Computed mutation series for a 92-residue minibinder against thiamine diphosphokinase

The target is thiamine diphosphokinase from Desulfobulbales, and the sequence shown may be one domain of it.

Target sequence: MFAVIFANGILDPSAELDSLIDQAELIIAADGGANHCNRLGITPDILLGDLDSIDPPLLAAYQDKAIAIHRHPRHKDATDLELALDLAVEQGARAIRLIGALGGRWDMSLANIMLAASDKYKNQEILLSGQDCSMQILHPGRDCTLSGRPGQKVSLVPLKGDVHGVTLTGFAYPLTGQTILFGSSLGVSNIMHTDQATVQHREGILLCVLFSE

Starting binder sequence: QRRLSPREARQILRRVRRIMRQAAKRAEERSGGGRPPPPSTSAFRARALRSFLREHYTRPAAREFVRELREFRRYVEDSDDPEFLREFRDVI

In silico complex, binder last:
Amino acid sequence: MFAVIFANGILDPSAELDSLIDQAELIIAADGGANHCNRLGITPDILLGDLDSIDPPLLAAYQDKAIAIHRHPRHKDATDLELALDLAVEQGARAIRLIGALGGRWDMSLANIMLAASDKYKNQEILLSGQDCSMQILHPGRDCTLSGRPGQKVSLVPLKGDVHGVTLTGFAYPLTGQTILFGSSLGVSNIMHTDQATVQHREGILLCVLFSE
Amino acid sequence: QRRLSPREARQILRRVRRIMRQAAKRAEERSGGGRPPPPSTSAFRARALRSFLREHYTRPAAREFVRELREFRRYVEDSDDPEFLREFRDVI
């Protein structure tokens, strides 16, 4: 099951976004993410959060629609995005796209990336949409196939520990069984050599950043 | 009078699939796990849907959903898109 979650951060309209919306089997609006849904002409299936970042006319309109509203107190227990991820998993999502989770504030963007990489979501395929990129969390022992174009930039960044057994196929700078040390720039600014490339690794968590241009 | 765009129709289909699935699951839970065959598939689904909407949504929200479902059915009657019709058939 494919779920799309709208958070409150920066959102740029695109043909890719339209395609993701059309493919989504579940749409969750996390708090102010509902404002994005409204601008895009989308009715979410679930609205979640303390609902204080939603335009008041929009909230009133949503109360007259068949939307599941999950109101949570304004507490420090978990972010609205974490609650939305947990709910998507509970609903059976195996693939999740986070929209509006990157950009604006660096601290929030970093926290959202690290949340998506946490062990509790290791059985989900999670991607985050940015302004000029997409980010994918890569868990060890799984082949990842990237679809793109020759010349498209791609960076591979360790998120948890040293990343071992890295094999890159279809890249301008291939690797074979290489270790990328945590904090190393070895995987940064690589380039797709073909329309499809593969990333394999044996150990550690790797962030794949695929740039739109 | 108003025609649905293809995008609007796909969004309604997503919501219909979800609500119908939830209504069926709820009806199955209420029968205690031993599921009797419905007397009529259409009549049983209609009753399950009404009960689910009454249980989980306000009256205005339920009415709005039923109105959207009618607009969607008209769109299906006029459509010749085979992929879309296949998706709709799975819901029904």

The structures, contacts and outcomes given here all come from a structural model; they are likely, but no experiment has verified them.

The first design changes the starting binder, which serves as the reference, by I19N + S31A + F65M, and it is predicted to bind far worse. In the reference, binder Ile19 on helix 1 only grazes the target's Ala66, Ser31 near the end of the same helix has no lasting contact, and Phe65 on helix 3 rests against Ala66. The variant cannot be placed with confidence, so its new contacts are unknown. Two of the three mutations alter side chains near Ala66, and a polar Asn in place of Ile may suit that spot poorly, but the three effects cannot be separated. The starting binder remains the reference.

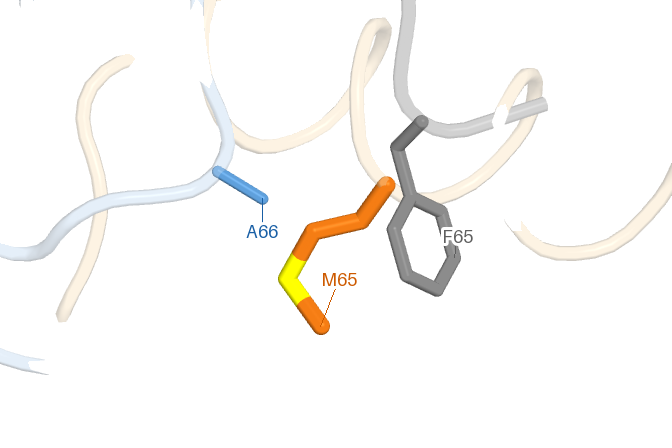
Close-up of F65M, with the old side chain in gray, the new one in orange and target residue Ala66 in blue. Only one of the repeated predictions is pictured each time, with dashes for its possible hydrogen bonds; the text follows the consensus of the predictions, so the two can differ.

The next design carries a single mutation, P60K, and is predicted to bind far worse than the reference. Binder Pro60 sits on helix 3, where it lies against the target's Asp64. A positively charged Lys facing an acidic Asp looks favorable on paper, yet the model finds no reliable placement for this variant. The contacts therefore do not explain the loss, and the reference is unchanged.

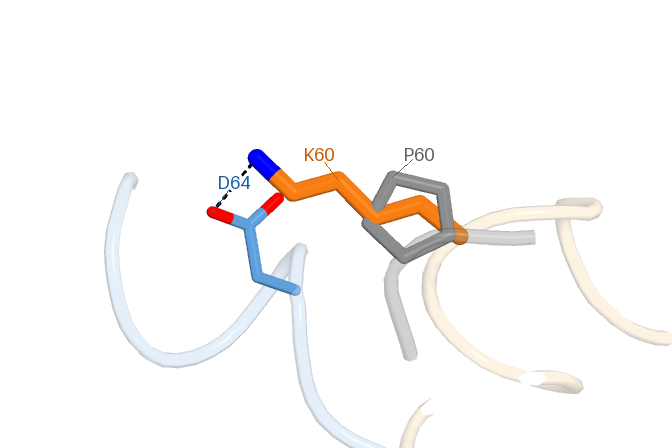
Close-up of P60K, with target residue Asp64 drawn.

R18F + P60K + E64Y, again made on the starting binder, is predicted to bind better. On helix 1, binder Arg18 lies against the target's Leu26, Asp45 and Ile46 and hydrogen-bonds to Gln91. Phe18 gives up that hydrogen bond but keeps the other three neighbors and adds Ala68. On helix 3, Lys60 stays against Asp64 and now forms a salt bridge with it, while Tyr64 rests on the target's Lys65, where Glu64 made only marginal contact with Asp64 and Lys65. Elsewhere, binder Arg14 gains contact with Leu26, and binder Gln22 picks up a hydrogen bond to Gln91. A plausible reason is that an aromatic ring suits the largely nonpolar patch around position 18, although the gain belongs to the three mutations together. This design becomes the reference, with P60K now part of it despite the result for that mutation alone.

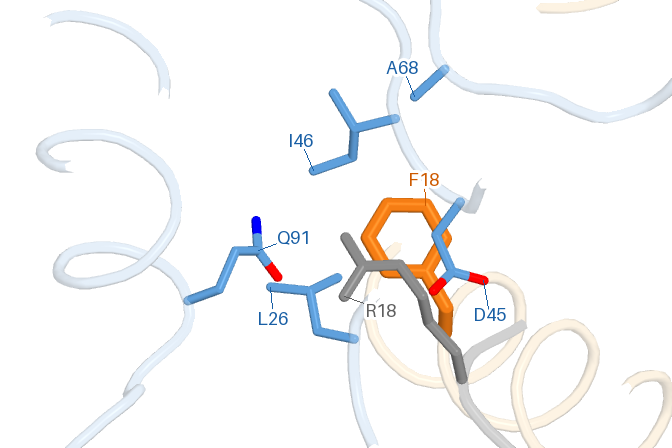
Close-up of R18F, with target residues Leu26, Asp45, Ile46, Ala68 and Gln91 drawn.

Built on that reference, F18K + Y57M + A61E is predicted to bind far worse. Before the change, binder Phe18 covers Leu26, Asp45, Ile46 and Ala68 of the target, Tyr57 in the loop before helix 3 lies on Ala66 and Ile67, and Ala61 on helix 3 touches Asp64 and Lys65. No trustworthy arrangement emerges for the variant. Lys would bring a charge to a mostly nonpolar patch, and Glu61 would put a negative charge beside Asp64; either could contribute, but neither is isolated. The reference stays in place.

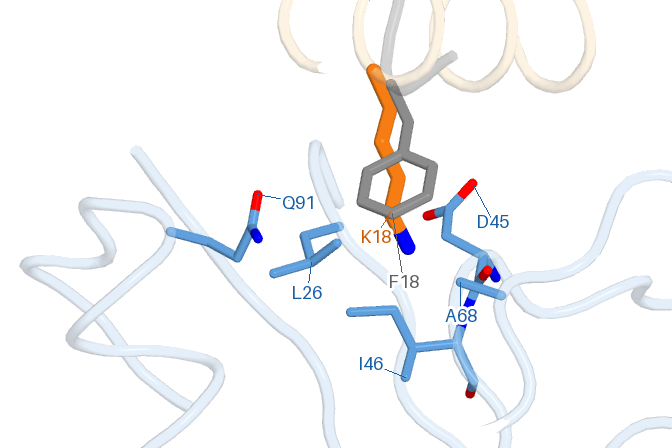
Close-up of F18K, with the variant laid onto the earlier design's pose and target residues Leu26, Asp45, Ile46, Ala68 and Gln91 drawn.

With R21K + Q22A + Y57Q, the design is predicted to bind worse than the reference, though this one is placed well enough to read. On helix 1, Lys21 gains a hydrogen bond to the backbone of the target's Gln91, where Arg21 had only slight contact with Glu25. Ala22 loses the hydrogen bond that Gln22 made to Gln91. In the loop, Gln57 still touches Ala66 but no longer reaches Ile67, as Tyr57 did. The two losses probably outweigh the one gain, and their separate shares are unknown. The reference is kept.

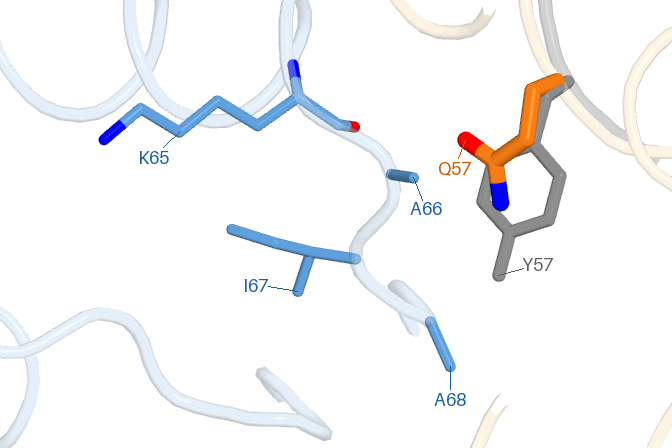
Close-up of Y57Q, with target residues Lys65, Ala66, Ile67 and Ala68 drawn.

R26Q, a lone mutation on helix 1, is predicted to bind about as well as the reference. Neither Arg26 nor Gln26 makes a lasting contact with the target, so removing the positive charge probably costs little because nothing on the target depends on it. The mutation is not carried forward.

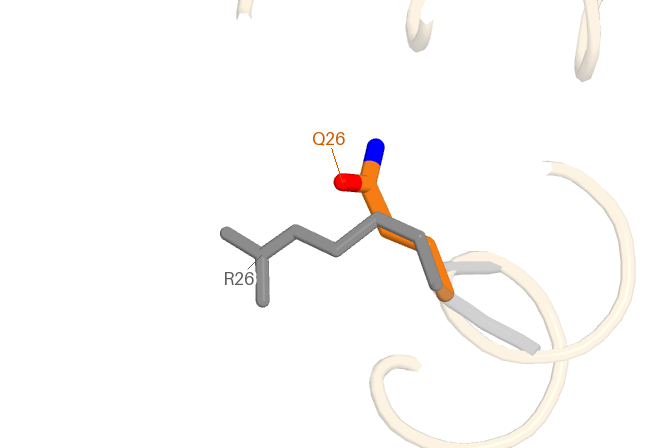
Close-up of R26Q, with no target residue close enough to be drawn.

The design with R7T + F18W + Y57W is predicted to bind far worse than the reference. In the reference, binder Arg7 on helix 1 forms salt bridges with the target's Asp18 and Asp22, Phe18 covers the Leu26, Asp45, Ile46 and Ala68 patch, and Tyr57 lies on Ala66 and Ile67. The model gives no dependable pose after the change. Thr cannot replace the charge of Arg7, and Trp is bulkier than either ring it replaces, so lost charge and excess size are both possible causes. The reference does not change.

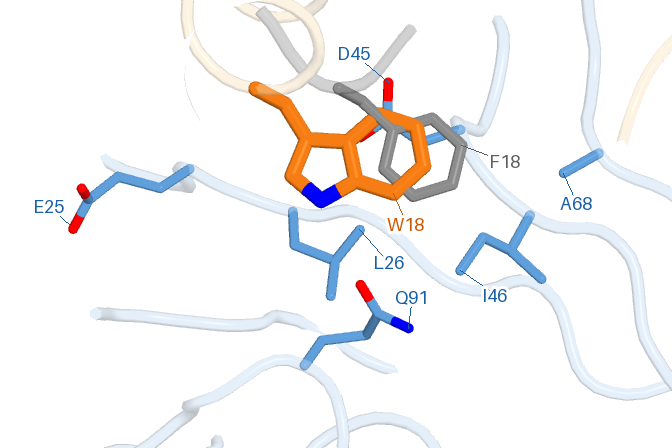
Close-up of F18W, with target residues Glu25, Leu26, Asp45, Ile46, Ala68 and Gln91 drawn.

I19Q, made alone, is predicted to bind better than the reference. Where binder Ile19 on helix 1 only brushes the target's Ala66, Gln19 forms a hydrogen bond to the backbone of that residue. Binder Gln11, on the same helix, also gains a hydrogen bond to the backbone of the target's Ile21. Since this is the only mutation, the improvement can be assigned to it, most likely because a polar side chain can bond with the backbone where Ile could not. I19Q is carried forward in the new reference.

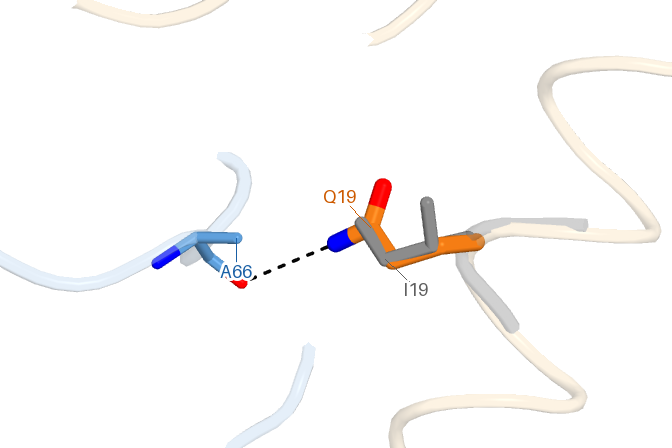
Close-up of I19Q, with target residue Ala66 drawn.

Adding F18N + R21N + A61Q to this reference gives a design predicted to bind far worse. Binder Phe18 starts out on Leu26, Asp45, Ile46 and Ala68, Arg21 has slight contact with Met1, Glu25 and Leu26, and Ala61 lies near Asp64 and Lys65. The variant's own contacts cannot be read with any certainty. The small, polar Asn would probably cover the nonpolar patch at position 18 poorly, but the other two mutations may also matter. The reference is retained.

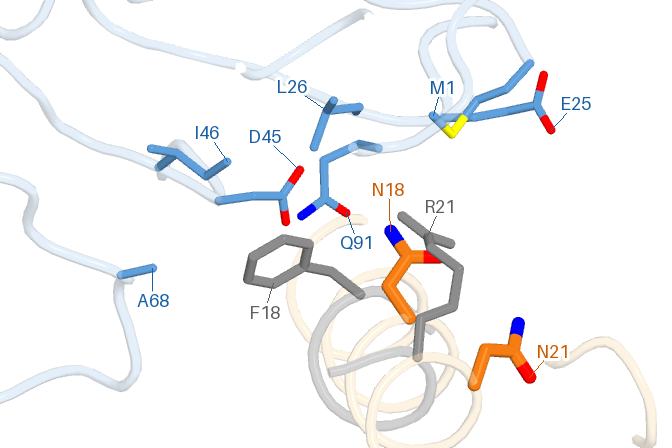
Close-up of F18N and R21N, with the variant laid onto the earlier design's pose and target residues Met1, Glu25, Leu26, Asp45, Ile46, Ala68 and Gln91 drawn.

E68L + D78E + I92M is predicted to bind about as well as the reference. Positions 68 and 78 are on helix 3 and position 92 is the last residue of the chain; none makes a lasting contact before or after. Some contacts shift elsewhere: binder Arg15 gains hydrogen bonds to the backbone of Lys65 and Ala66, Ala61 touches Ala66 instead of Lys65, and Gln11 loses its bond to the backbone of Ile21. These gains and losses may roughly cancel. The reference stands.

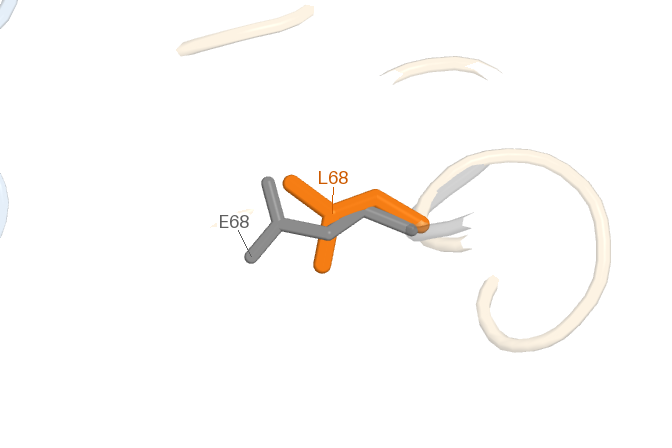
Close-up of E68L, with no target residue close enough to be drawn.

For R14Q + Y57F + F65R, the prediction is far worse binding than the reference. Binder Arg14 on helix 1 lies along Glu25, Leu26, Ile27 and Asp45, hydrogen-bonds to the backbone of Thr43 and forms a salt bridge with Asp45. Tyr57 covers Ala66 and Ile67, and Phe65 rests on Ala66. The variant yields no pose that can be relied on. Gln has no charge with which to keep the salt bridge, which probably hurts, while R65 also brings a charge to a nonpolar contact. The three contributions remain mixed, and the reference holds.

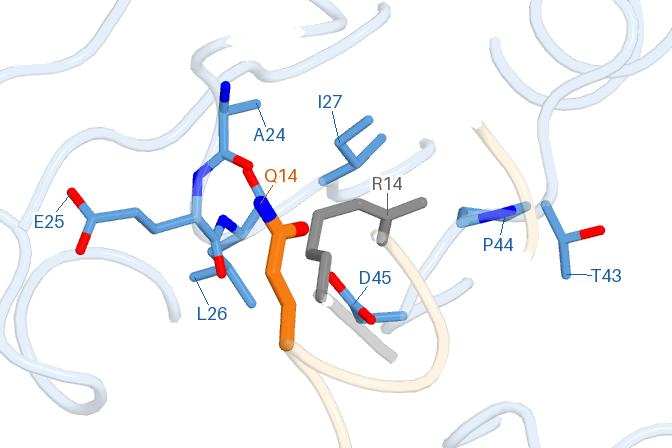
Close-up of R14Q, with the variant laid onto the earlier design's pose and target residues Ala24, Glu25, Leu26, Ile27, Thr43, Pro44 and Asp45 drawn.

R7Q + R14I + F18Y, all on helix 1, is likewise predicted to bind far worse than the reference. The first two mutations remove the positive charges that pair with the target's Asp18 and Asp22 and with Asp45. The third adds a hydroxyl group to the ring facing Leu26, Asp45, Ile46 and Ala68. With the variant's placement uncertain, the loss of two charged partners is the simplest explanation, but Y18 cannot be cleared. The reference is not replaced.

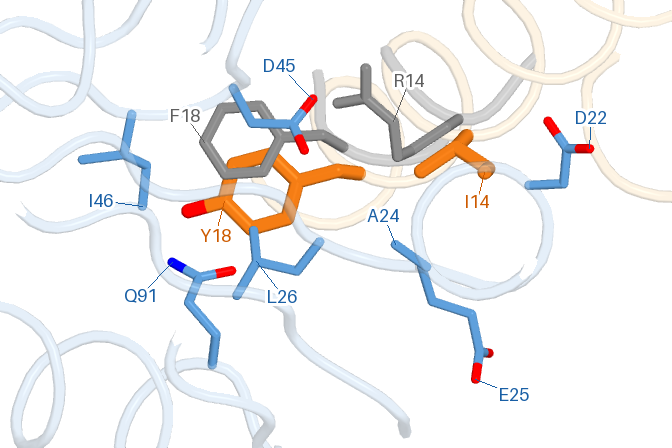
Close-up of F18Y and R14I, with the variant laid onto the earlier design's pose and target residues Asp22, Ala24, Glu25, Leu26, Asp45, Ile46 and Gln91 drawn.

The design with F18M + A61S + Y64E is predicted to bind far worse than the reference. Met18 is nonpolar but lacks the aromatic ring of Phe18; Ser61 replaces the Ala beside Asp64 and Lys65; Glu64 replaces the Tyr that rests on Lys65. No firm pose is available to show which contacts survive. Loss of the two aromatic rings may be the cause, though the mutations are not tested apart. The reference is unchanged.

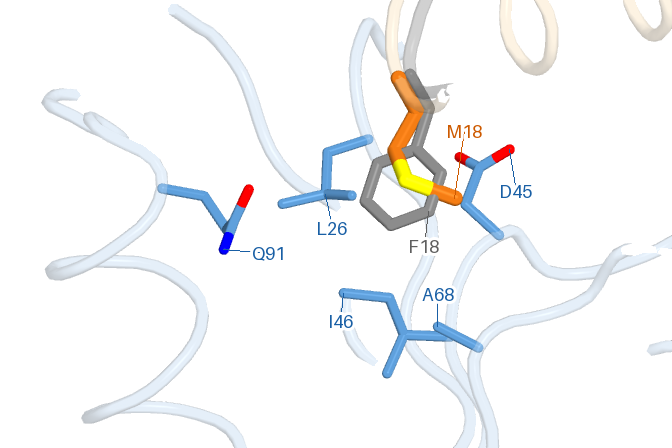
Close-up of F18M, with target residues Leu26, Asp45, Ile46, Ala68 and Gln91 drawn.

R35E + F65M + F72L produces a design predicted to bind better than the reference. Position 35, in the loop after helix 1, and position 72, on helix 3, have no lasting target contact before or after. Met65 keeps the contact with Ala66 that Phe65 made, and binder Arg10 on helix 1 newly touches the target's Asp22. Met is nonpolar like Phe, which may be why that contact survives, but the contacts do not show which mutation brings the gain. All three are carried forward in the new reference.

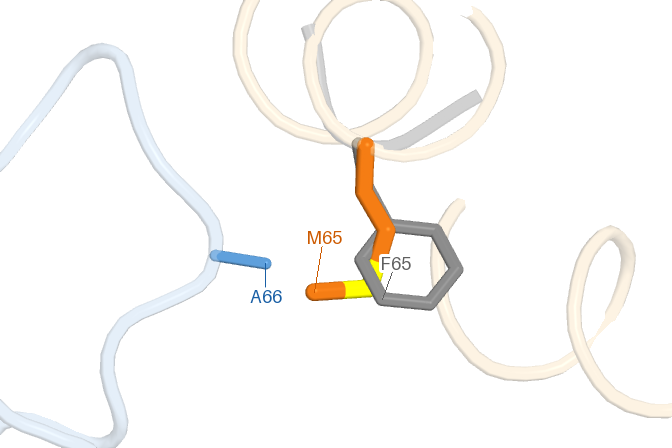
Close-up of F65M, with target residue Ala66 drawn.

S5N + R26H + R70E is predicted to bind about as well as the reference. Position 5 lies in the loop before helix 1, position 26 on helix 1 and position 70 on helix 3, and none of them has a lasting contact with the target in either version. Distance from the interface probably explains the small effect, even with a charge reversed at position 70. The reference stays as it is.

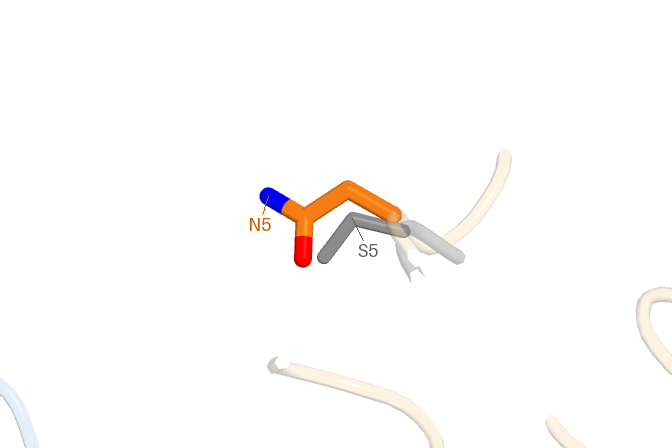
Close-up of S5N, with no target residue close enough to be drawn.

The best design overall is therefore the one that combines R18F, P60K, E64Y, I19Q, R35E, F65M and F72L, and it is predicted to bind far better than the starting binder.

Final binder sequence: QRRLSPREARQILRRVRFQMRQAAKRAEERSGGGEPPPPSTSAFRARALRSFLREHYTRKAARYMVRELRELRRYVEDSDDPEFLREFRDVI

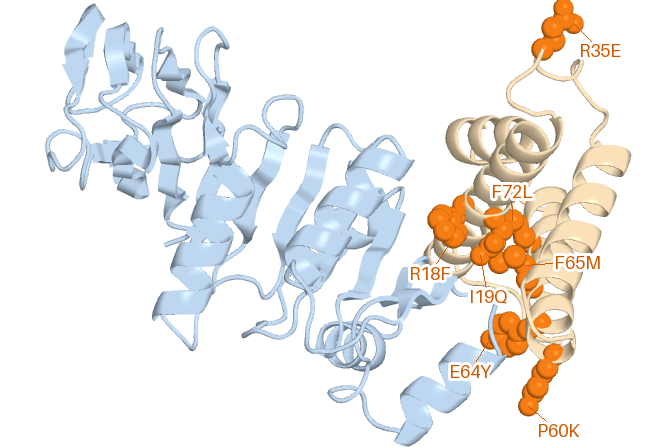
The whole final complex, with the target in pale blue, the binder in pale orange and the side chains that differ from the start as orange spheres.

For this target, the predictions favor a helix 1 that offers positive charge to acidic residues and an aromatic ring to a nonpolar patch. Arg7 pairs with Asp18 and Asp22, and Arg14 with Asp45; every design that replaces either one with an uncharged residue fares far worse, always alongside other mutations. At position 18, Phe is favored against Leu26, Asp45, Ile46 and Ala68, and designs with Lys, Trp, Asn, Tyr or Met there all do far worse, again never in isolation. Position 19 has the clearest lesson: Gln, which reaches the backbone of Ala66, improves on Ile. Gln22, bonded to Gln91, is best kept, with some doubt. On the other side of the interface, Tyr57 over Ala66 and Ile67 and the small Ala61 near Asp64 and Lys65 are the safer choices, since no design that changes them improves. Lys60 opposite Asp64 and Tyr64 on Lys65 are favored together with Phe18, because P60K alone does far worse. Position 65 calls for a nonpolar side chain against Ala66, and Met serves in the best design. What to avoid is losing the charges at 7 and 14, or placing charged or small polar side chains at 18. Positions 26, 68, 70 and 78, away from the target, appear tolerant and offer little to gain.